# Recognizing the phosphate-binding corner of a bacterial acylphosphatase

The target is a bacterial acylphosphatase, a small enzyme of the family that hydrolyzes acyl phosphates. The binder is a designed miniprotein of 91 residues. Every structure and every effect on binding described here is a computed prediction; nothing has been measured.

Target sequence: MSRKRLHIYGQVQGVGFRYYMRQRAGSLQLGGWVRNCPDGSVEAVVDGPDEAVESLVAWARGGPSGAGVETVQVKDDASDEALTGFRITSA

Starting binder sequence: QVEIVLDANPERTFIAVDIKELSKKGIKVEDLDFIVKINGKEEKVPYSFLLKEKEAIQNGVVMMYIPGMKPGDEIIVKDKNGNVLAIATLQ

A model of the two together, with the target as the first chain:
């Protein structure tokens, strides 16, 4: 089990990034959330089995076909709250 | 029964319309009208604008990019009889 925080930079808003991430996280049975940030980036917290989390992170480095992902910063997330299901949040 | 996800940047708005529950009832994409209301003016989205993403189509999701949407503009999903099935407003 791991919980990762992602900060995703590039042409990553307006391309369905949050939608595709929610769909993929759901199929991998991951918990967490994803949001568009005011600076044009996408931020997410992803929680679940290590292999599934790594799979989602690997996907995020390329993103959906319309995205231009430049950088994905990944770090451990220290939050303890239960993250059941994966949600798009507006902030 | 119909979920709409909007994801905009300055150039365009990504729209995903989840019609999975309608598809289970035998309703097809060509049985629906997708209408954008931009600056108060309604226009039907031509079916040629719909993305041909095979995985999304198989999962009952209709996707499109619409240029020129601004906060307050709408996407409207109607059936053949003109009943409104869903509306989403760009925030």
């Amino acid at each position: 089990m791991s919980r990762k925080r992602l900060h995703i930079y590039g042409q990553v808003q307006g391309v369905g990034f949050r939608y595709y991430m929610r769909q993929r996280a759901g199929s991998l049975q991951l918990g967490g959330w994803v949001r568009n940030c005011p600076d044009g980036s996408v931020e997410a917290v992803v929680d679940g089995p290590d292999e599934a989390v790594e799979s989602l992170v690997a996907w995020a480095r390329g993103g959906p076909s319309g995205a231009g992902v430049e950088t994905v910063q990944v770090k451990d997330d220290a939050s303890d709250e239960a993250l059941t299901g994966f949600r798009i949040t507006s902030a | 029964q119909v979920e709409i996800v909007l994801d905009a940047n300055p150039e365009r708005t990504f729209i995903a319309v989840d019609i999975k529950e309608l598809s289970k009832k035998g309703i097809k994409v060509e049985d629906l009208d997708f209408i954008v209301k931009i600056n108060g003016k309604e226009e039907k989205v031509p079916y040629s604008f719909l993305l041909k993403e095979k995985e999304a189509i198989q999962n009952g999701v209709v996707m499109m990019y619409i240029p020129g949407m601004k906060p307050g503009d709408e996407i409207i999903v109607k059936d053949k009889n003109g009943n409104v099935l869903a509306i989403a407003t760009l925030q």

The site on the target combines a glycine-rich loop (Q13, G14, V15, G16) with the helix that follows it (F17, R18, Y19, Y20, R22, Q23). Strand residues N36 and I88 and loop residue S65 lie at its margins. It therefore offers exposed backbone, positive charge from two arginines, and the broad faces of two tyrosines.

In the starting model, the binder answers mainly with two strands. On strand 1, E3 forms a salt bridge with target R22, V5 packs against Y19, and the backbone of L6 hydrogen-bonds to R18. D7 is the busiest residue: its side chain hydrogen-bonds to the backbone of G14 through F17 and to N36, and pairs with R18. N9 hydrogen-bonds to the backbone of Q13. On strand 2, F14 covers V15, G16, Y19 and Y20, while A16 sits against Y19. From strand 5, V61 meets Y19 and M63 meets Y20.

Each candidate below carries two mutations and is compared with the reference, the best-predicted design up to that point. A candidate predicted to be better becomes the new reference.

## E3Q and V5T

The first candidate changes two strand 1 residues of the binder. E3 holds the salt bridge to target R22, and V5 packs on Y19. E3Q removes a negative charge; V5T replaces a nonpolar side chain with a partly polar one of similar size.

Against the reference, the pair is predicted to leave a much poorer binder, so the starting design stays in place. The model no longer settles on a docked arrangement. Losing the charge opposite R22 and the nonpolar surface against Y19 may both contribute, but the pair does not separate them.

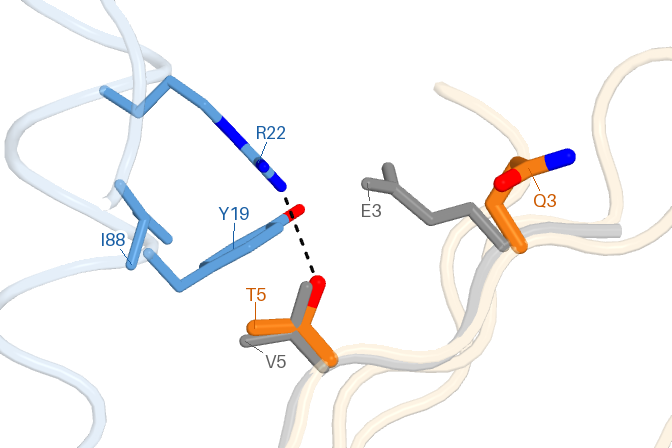
Close-up of E3Q and V5T, with the old side chains in gray, the new ones in orange, and target residues Y19, R22 and I88 in blue. Here and below, any dashes link polar atoms that lie close in one sampled model; some don't hold up in repeat predictions, and the text doesn't count them.

## F14H and A16R

Both mutations fall on strand 2 of the binder. F14 lies over target residues V15, G16, Y19 and Y20, and A16 makes a small contact with Y19. F14H keeps a ring but makes it smaller and more polar; A16R puts a long, charged side chain where there was only a methyl group.

Taken together, F14H and A16R appear, in the prediction, to disfavor binding strongly, and the reference is unchanged. No trustworthy placement remains. A likely reason is that the added arginine brings bulk and positive charge to a close-packed spot near the target's own arginines.

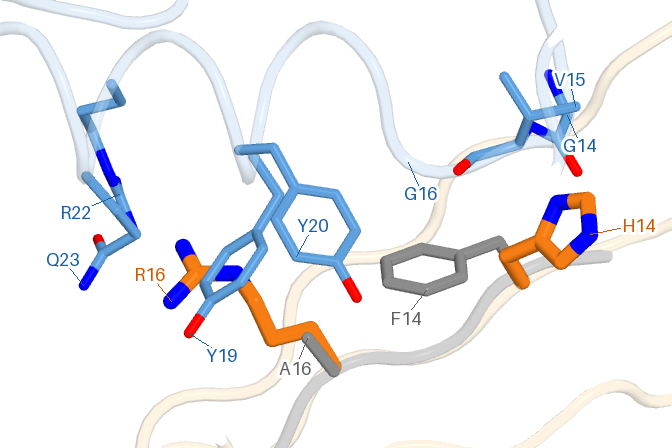
Close-up of F14H and A16R laid onto the reference's pose, near target residues V15, G16, Y19, Y20 and R22.

## A16W and V61Y

Here the binder's two small contacts with target Y19 both become large and aromatic: A16 on strand 2 and V61 on strand 5.

In the A16W and V61Y variant, recognition of the target is predicted to be far poorer than in the reference, which is retained. The docked pose is lost. Aromatic side chains often suit a tyrosine surface, but two at once probably demand more room than the interface has.

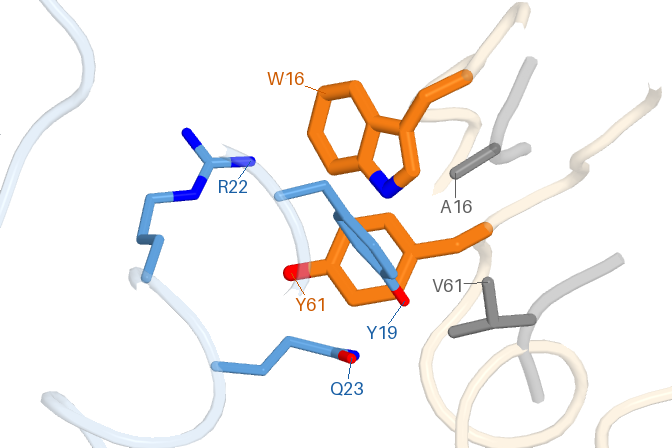
Close-up of A16W and V61Y beside target residues Y19, R22 and Q23.

## A16E and E53S

A16 again starts from its contact with target Y19. E53, in a binder loop, only grazes Y20 and S65. A16E introduces a negative charge, while E53S removes one and shortens the side chain.

Against the reference, this pair is predicted to leave a much poorer binder, and neither mutation is kept. No reliable interface forms. Since E53 has so little contact to lose, the larger, charged side chain at position 16 is the more plausible cause, though the two were not tested apart.

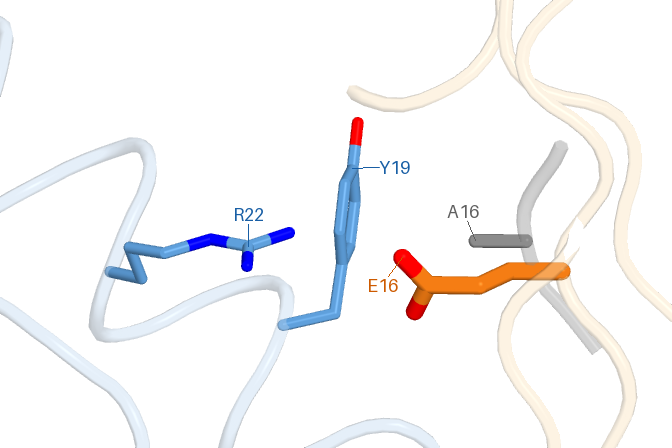
Close-up of A16E beside target residues Y19 and R22.

## V5I and R12Q

V5 packs on target Y19 from strand 1. R12, on strand 2, lies only loosely near G14, V15 and G66. V5I enlarges a nonpolar side chain; R12Q exchanges a positive charge for a neutral amide.

Taken together, V5I and R12Q appear to favor binding in the prediction, and both enter the reference. I5 keeps its contact with Y19 and adds I88, while the Q12 side chain gains a hydrogen bond to the backbone of G14. Extra nonpolar surface and a new polar contact both fit the result, but their shares are unknown.

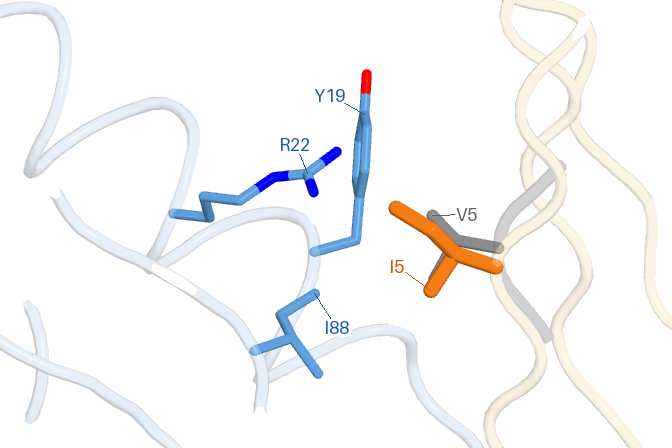
Close-up of V5I beside target residues Y19, R22 and I88.

## L6M and F14L

L6 contributes a hydrogen bond from its backbone to target R18, and F14 spreads over V15, G16, Y19 and Y20. Both mutations exchange one nonpolar side chain for another, but F14L gives up the aromatic ring.

In the L6M and F14L variant, recognition is predicted to be far poorer than in the reference, which does not change. The backbone bond to R18 survives at M6. L14, however, touches only V15, and A16 loses Y19, although M63 gains it. The smaller, non-aromatic leucine probably cannot replace the surface phenylalanine covers.

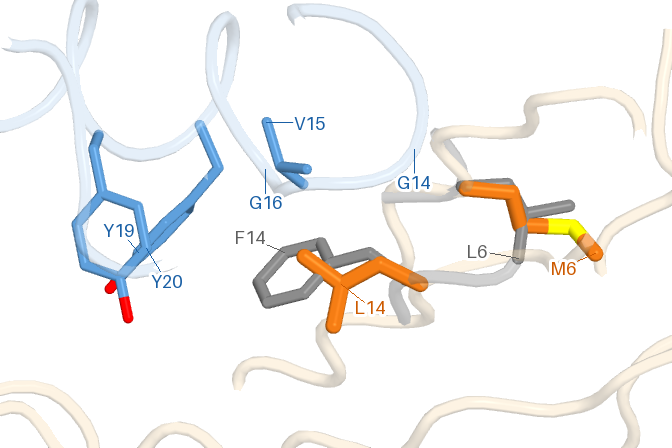
Close-up of L6M and F14L near target residues V15, G16, Y19 and Y20.

## D7L and A16M

D7 is the polar center of the binder, bonded to the target loop's backbone and N36 and paired with R18. D7L makes it nonpolar. A16M lengthens the small side chain against Y19.

Against the reference, the pair is predicted to leave a much poorer binder, and the reference stands. The model finds no dependable pose. Leucine can neither pair with R18 nor hydrogen-bond through its side chain, which offers a sufficient explanation, though A16M may also do harm.

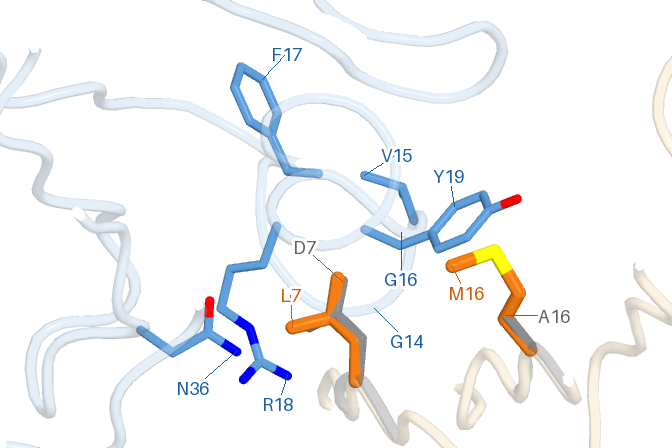
Close-up of D7L and A16M laid onto the reference's pose, near target residues G14 through Y19 and N36.

## D7S and V61T

D7S keeps a polar side chain in the same place but removes its charge. V61T makes the strand 5 contact with target Y19 more polar at nearly constant size.

Taken together, D7S and V61T appear, by prediction, to disfavor binding strongly; neither is carried forward. The interface cannot be placed with confidence. Serine can still hydrogen-bond, so the missing negative charge opposite R18 is a reasonable suspect.

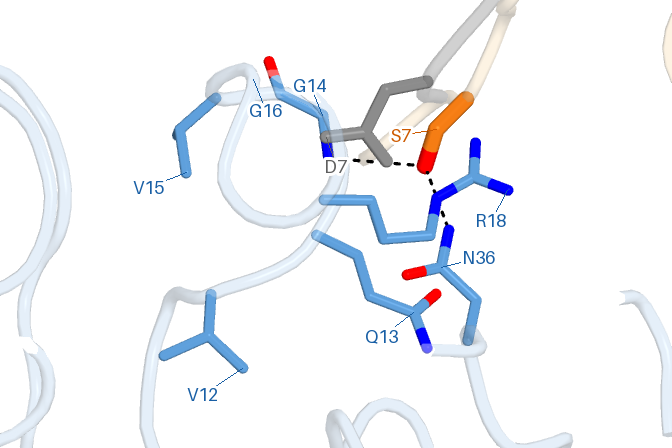
Close-up of D7S near target residues Q13, G14, V15, G16, R18 and N36.

## D7H and A8S

D7H replaces the carboxylate with a larger ring that is neutral or positively charged. Next to it, A8 lies close to target residues Q13 and G14 with little real contact, and A8S adds a hydroxyl group.

In the D7H and A8S variant, recognition is predicted to be far poorer than in the reference, which remains in force. No firm pose emerges. Histidine cannot supply the negative charge that faces R18, a likely part of the loss.

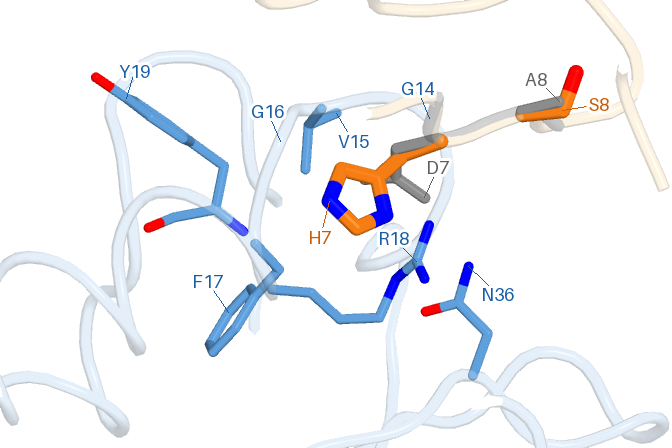
Close-up of D7H and A8S laid onto the reference's pose, near target residues G14 through Y19 and N36.

## D7E and A8S

This candidate keeps A8S but puts glutamate at position 7. D7E preserves the negative charge and lengthens the side chain by one carbon, at the spot where aspartate contacts the target loop, R18 and N36.

Against the reference, the pair is predicted to leave a much poorer binder, and the reference is kept. Again the docking is unresolved. If D7E is responsible, charge alone is not enough and length matters too; A8S, present here as well, could also contribute.

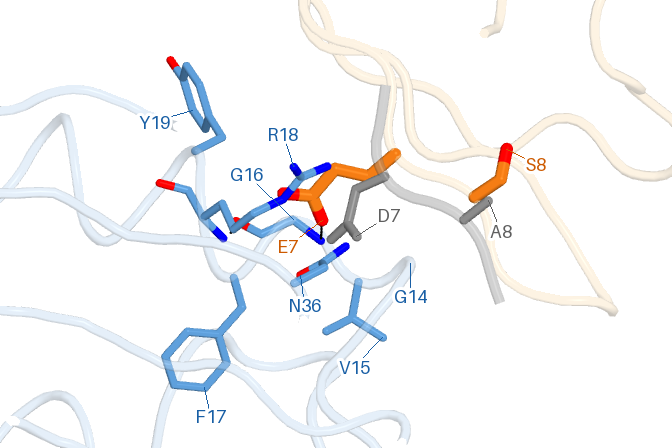
Close-up of D7E and A8S near target residues G14 through Y19 and N36.

## E53D and I75F

In the current reference, neither of these binder residues has a steady contact with the target. E53D shortens an acidic side chain in a loop. I75F, on strand 6, puts an aromatic ring in place of an aliphatic side chain.

Taken together, E53D and I75F appear to favor binding in the prediction, and both join the reference. D53 now lightly touches Y20, while F75 remains clear of the target. So faint a contact hardly explains the gain; an effect within the binder itself is possible but not shown.

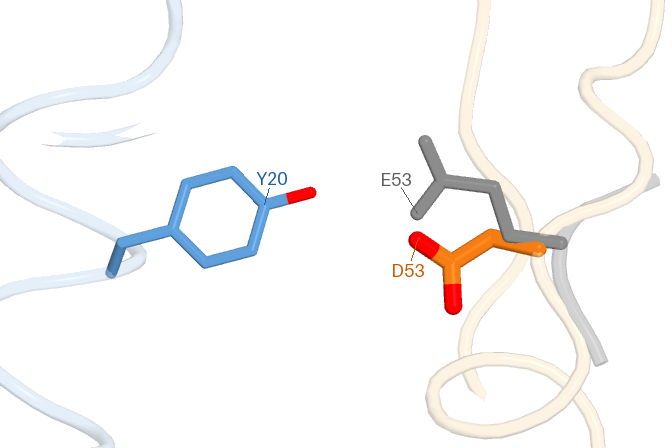
Close-up of E53D beside target residue Y20.

## V29A and M63L

V29 is a loop residue without target contact. M63, on strand 5, packs on both Y19 and Y20. V29A trims a side chain away from the interface, and M63L substitutes a more compact nonpolar one within it.

In the V29A and M63L variant, recognition of the target is predicted to be improved over the reference, and both mutations are adopted. L63 keeps Y19 but gives up Y20, while D53 forms a hydrogen bond to Y20. That polar contact may offset the lost packing, though the role of V29A is unclear.

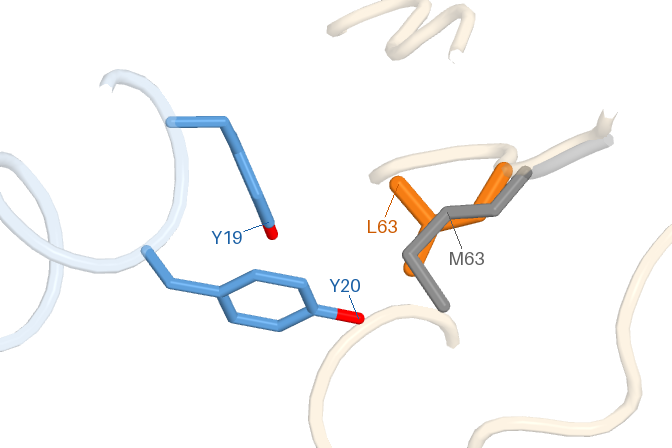
Close-up of M63L beside target residues Y19 and Y20.

## N59V and Q91I

N59, on helix 2 of the binder, brushes target Q23. Q91, at the chain's end, touches nothing on the target. Both mutations turn a polar side chain into a nonpolar one.

Against the reference, the pair is predicted to leave a poorer binder, and the reference is retained. V59 loses the light contact with Q23, and I91 makes none. These contacts account for little of the result.

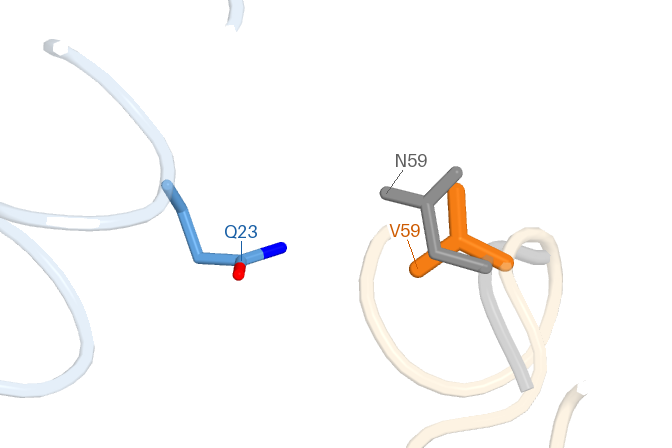
Close-up of N59V beside target residue Q23.

## A8D and F14L

A8D adds a negative charge beside D7, near target Q13 and G14. F14L returns in a new pairing, once more replacing the ring that covers V15, G16, Y19 and Y20.

Taken together, A8D and F14L appear, in the prediction, to disfavor binding strongly, and neither is kept. No credible pose is found. Reduced nonpolar cover from leucine is a plausible factor, as is crowding two acidic side chains together.

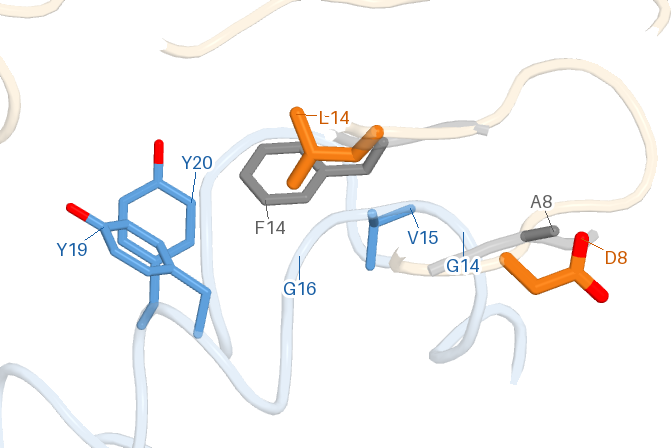
Close-up of A8D and F14L laid onto the reference's pose, near target residues G14, V15, G16, Y19 and Y20.

## D7E and Q12N

D7E appears again, now with Q12N. Q12 hydrogen-bonds through its side chain to the backbone of target G14; asparagine carries the same amide on a shorter side chain.

In the D7E and Q12N variant, recognition is predicted to be far poorer than in the reference, which is unaltered. The complex has no well-defined pose. One side chain is longer and the other shorter than before, so a poor fit in length is a fair inference for either.

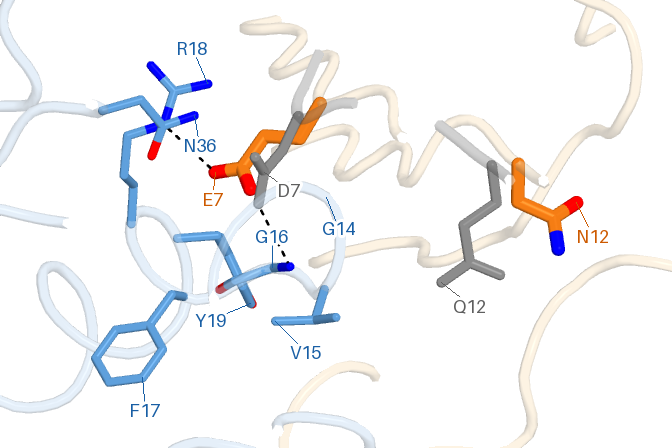
Close-up of D7E and Q12N near target residues G14 through Y19 and N36.

## I5V and N9D

I5V restores the smaller side chain of the starting design, at a position now touching target Y19 and I88. N9 hydrogen-bonds to the backbone of Q13 and packs on Q13 and G14; N9D makes it acidic.

Against the reference, the pair is predicted to leave a much poorer binder, and the reference holds. The binder cannot be docked confidently. Valine was compatible with a docked starting design, so the change from amide to acid at position 9 may weigh more, but this is not isolated.

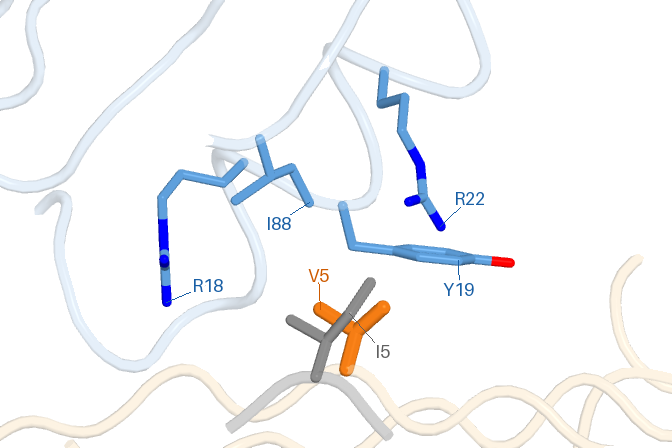
Close-up of I5V near target residues R18, Y19, R22 and I88.

## D7T and N9T

Both mutations place threonine on strand 1, at the two binder residues whose side chains hydrogen-bond to the target loop's backbone. D7T also removes the charge facing R18.

Taken together, D7T and N9T appear, by prediction, to disfavor binding strongly, leaving the reference as it was. No convincing interface is modelled. Threonine is polar but uncharged, so it cannot replace the salt bridge made by D7.

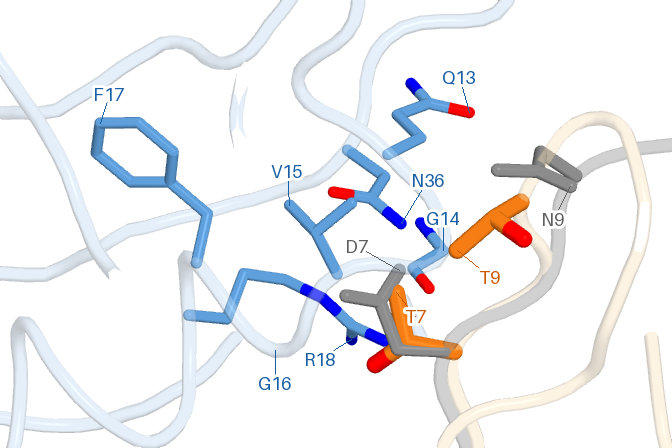
Close-up of D7T and N9T laid onto the reference's pose, near target residues Q13 through R18 and N36.

## D53E and L63Y

D53 hydrogen-bonds to target Y20, and L63 packs on Y19. D53E restores the longer acid at the loop position; L63Y introduces a large aromatic side chain on strand 5.

In the D53E and L63Y variant, recognition is predicted to be poorer than in the reference, and neither mutation is kept. Y63 packs on both tyrosines and hydrogen-bonds to Y19, and D7 also packs on G16. Yet E53 loses Y20, and V61 loses Y19. The new contacts evidently do not compensate for what is displaced.

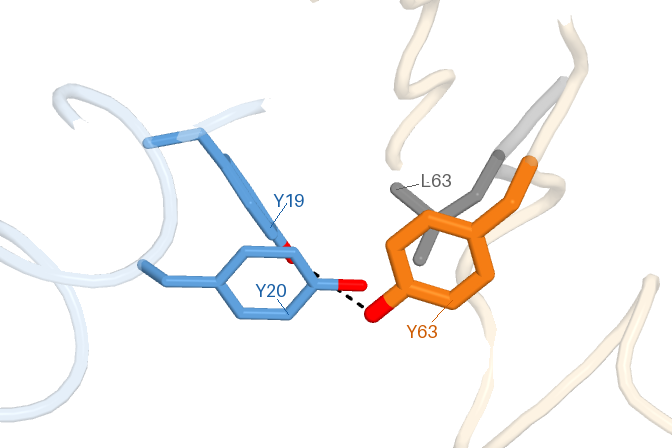
Close-up of L63Y beside target residues Y19 and Y20.

## The best design

The best-predicted design is the reference reached with V29A and M63L. It carries V5I, R12Q, E53D, I75F, V29A and M63L, and is predicted to be a far better binder than the starting design.

Final binder sequence: QVEIILDANPEQTFIAVDIKELSKKGIKAEDLDFIVKINGKEEKVPYSFLLKDKEAIQNGVVLMYIPGMKPGDEFIVKDKNGNVLAIATLQ

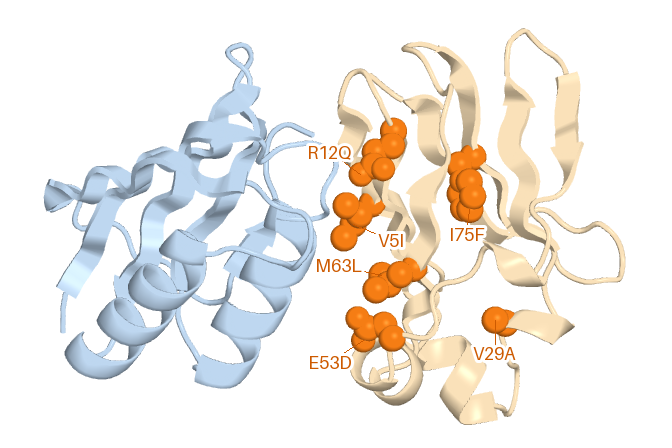
The whole final complex, with the target in pale blue, the binder in pale orange, and the side chains that differ from the start shown as orange spheres.

## What this target wants from a binder

The predictions favor a compact acid at the center of the site. Aspartate at position 7 serves the target loop's backbone, R18 and N36 together. Leucine, serine, histidine, threonine and glutamate all coincide with large predicted losses there, suggesting that both charge and length matter, though each came with a second mutation. Around it, the predictions favor keeping N9 and Q12, whose amide side chains reach the loop's backbone, and E3, which faces R22.

The target's tyrosines call for fitted nonpolar cover. Phenylalanine is favored at position 14; histidine and leucine both accompany large losses. Position 5 suits a branched aliphatic side chain, with isoleucine reaching both Y19 and I88. Position 16 favors small alanine: arginine, tryptophan, glutamate and methionine all appear in much poorer candidates. Valine is the safer choice at 61, and leucine at 63, where tyrosine gains contacts without a predicted benefit. At position 53, aspartate is favored for its bond to Y20.

What to avoid, then, is uncharged or longer replacements for D7, bulk or charge at position 16, and loss of the ring at 14. Because every candidate joined two mutations, these remain preferences rather than proven single effects. The gains that include I75F and V29A, both away from the target, are also a reminder that interface contacts do not explain everything.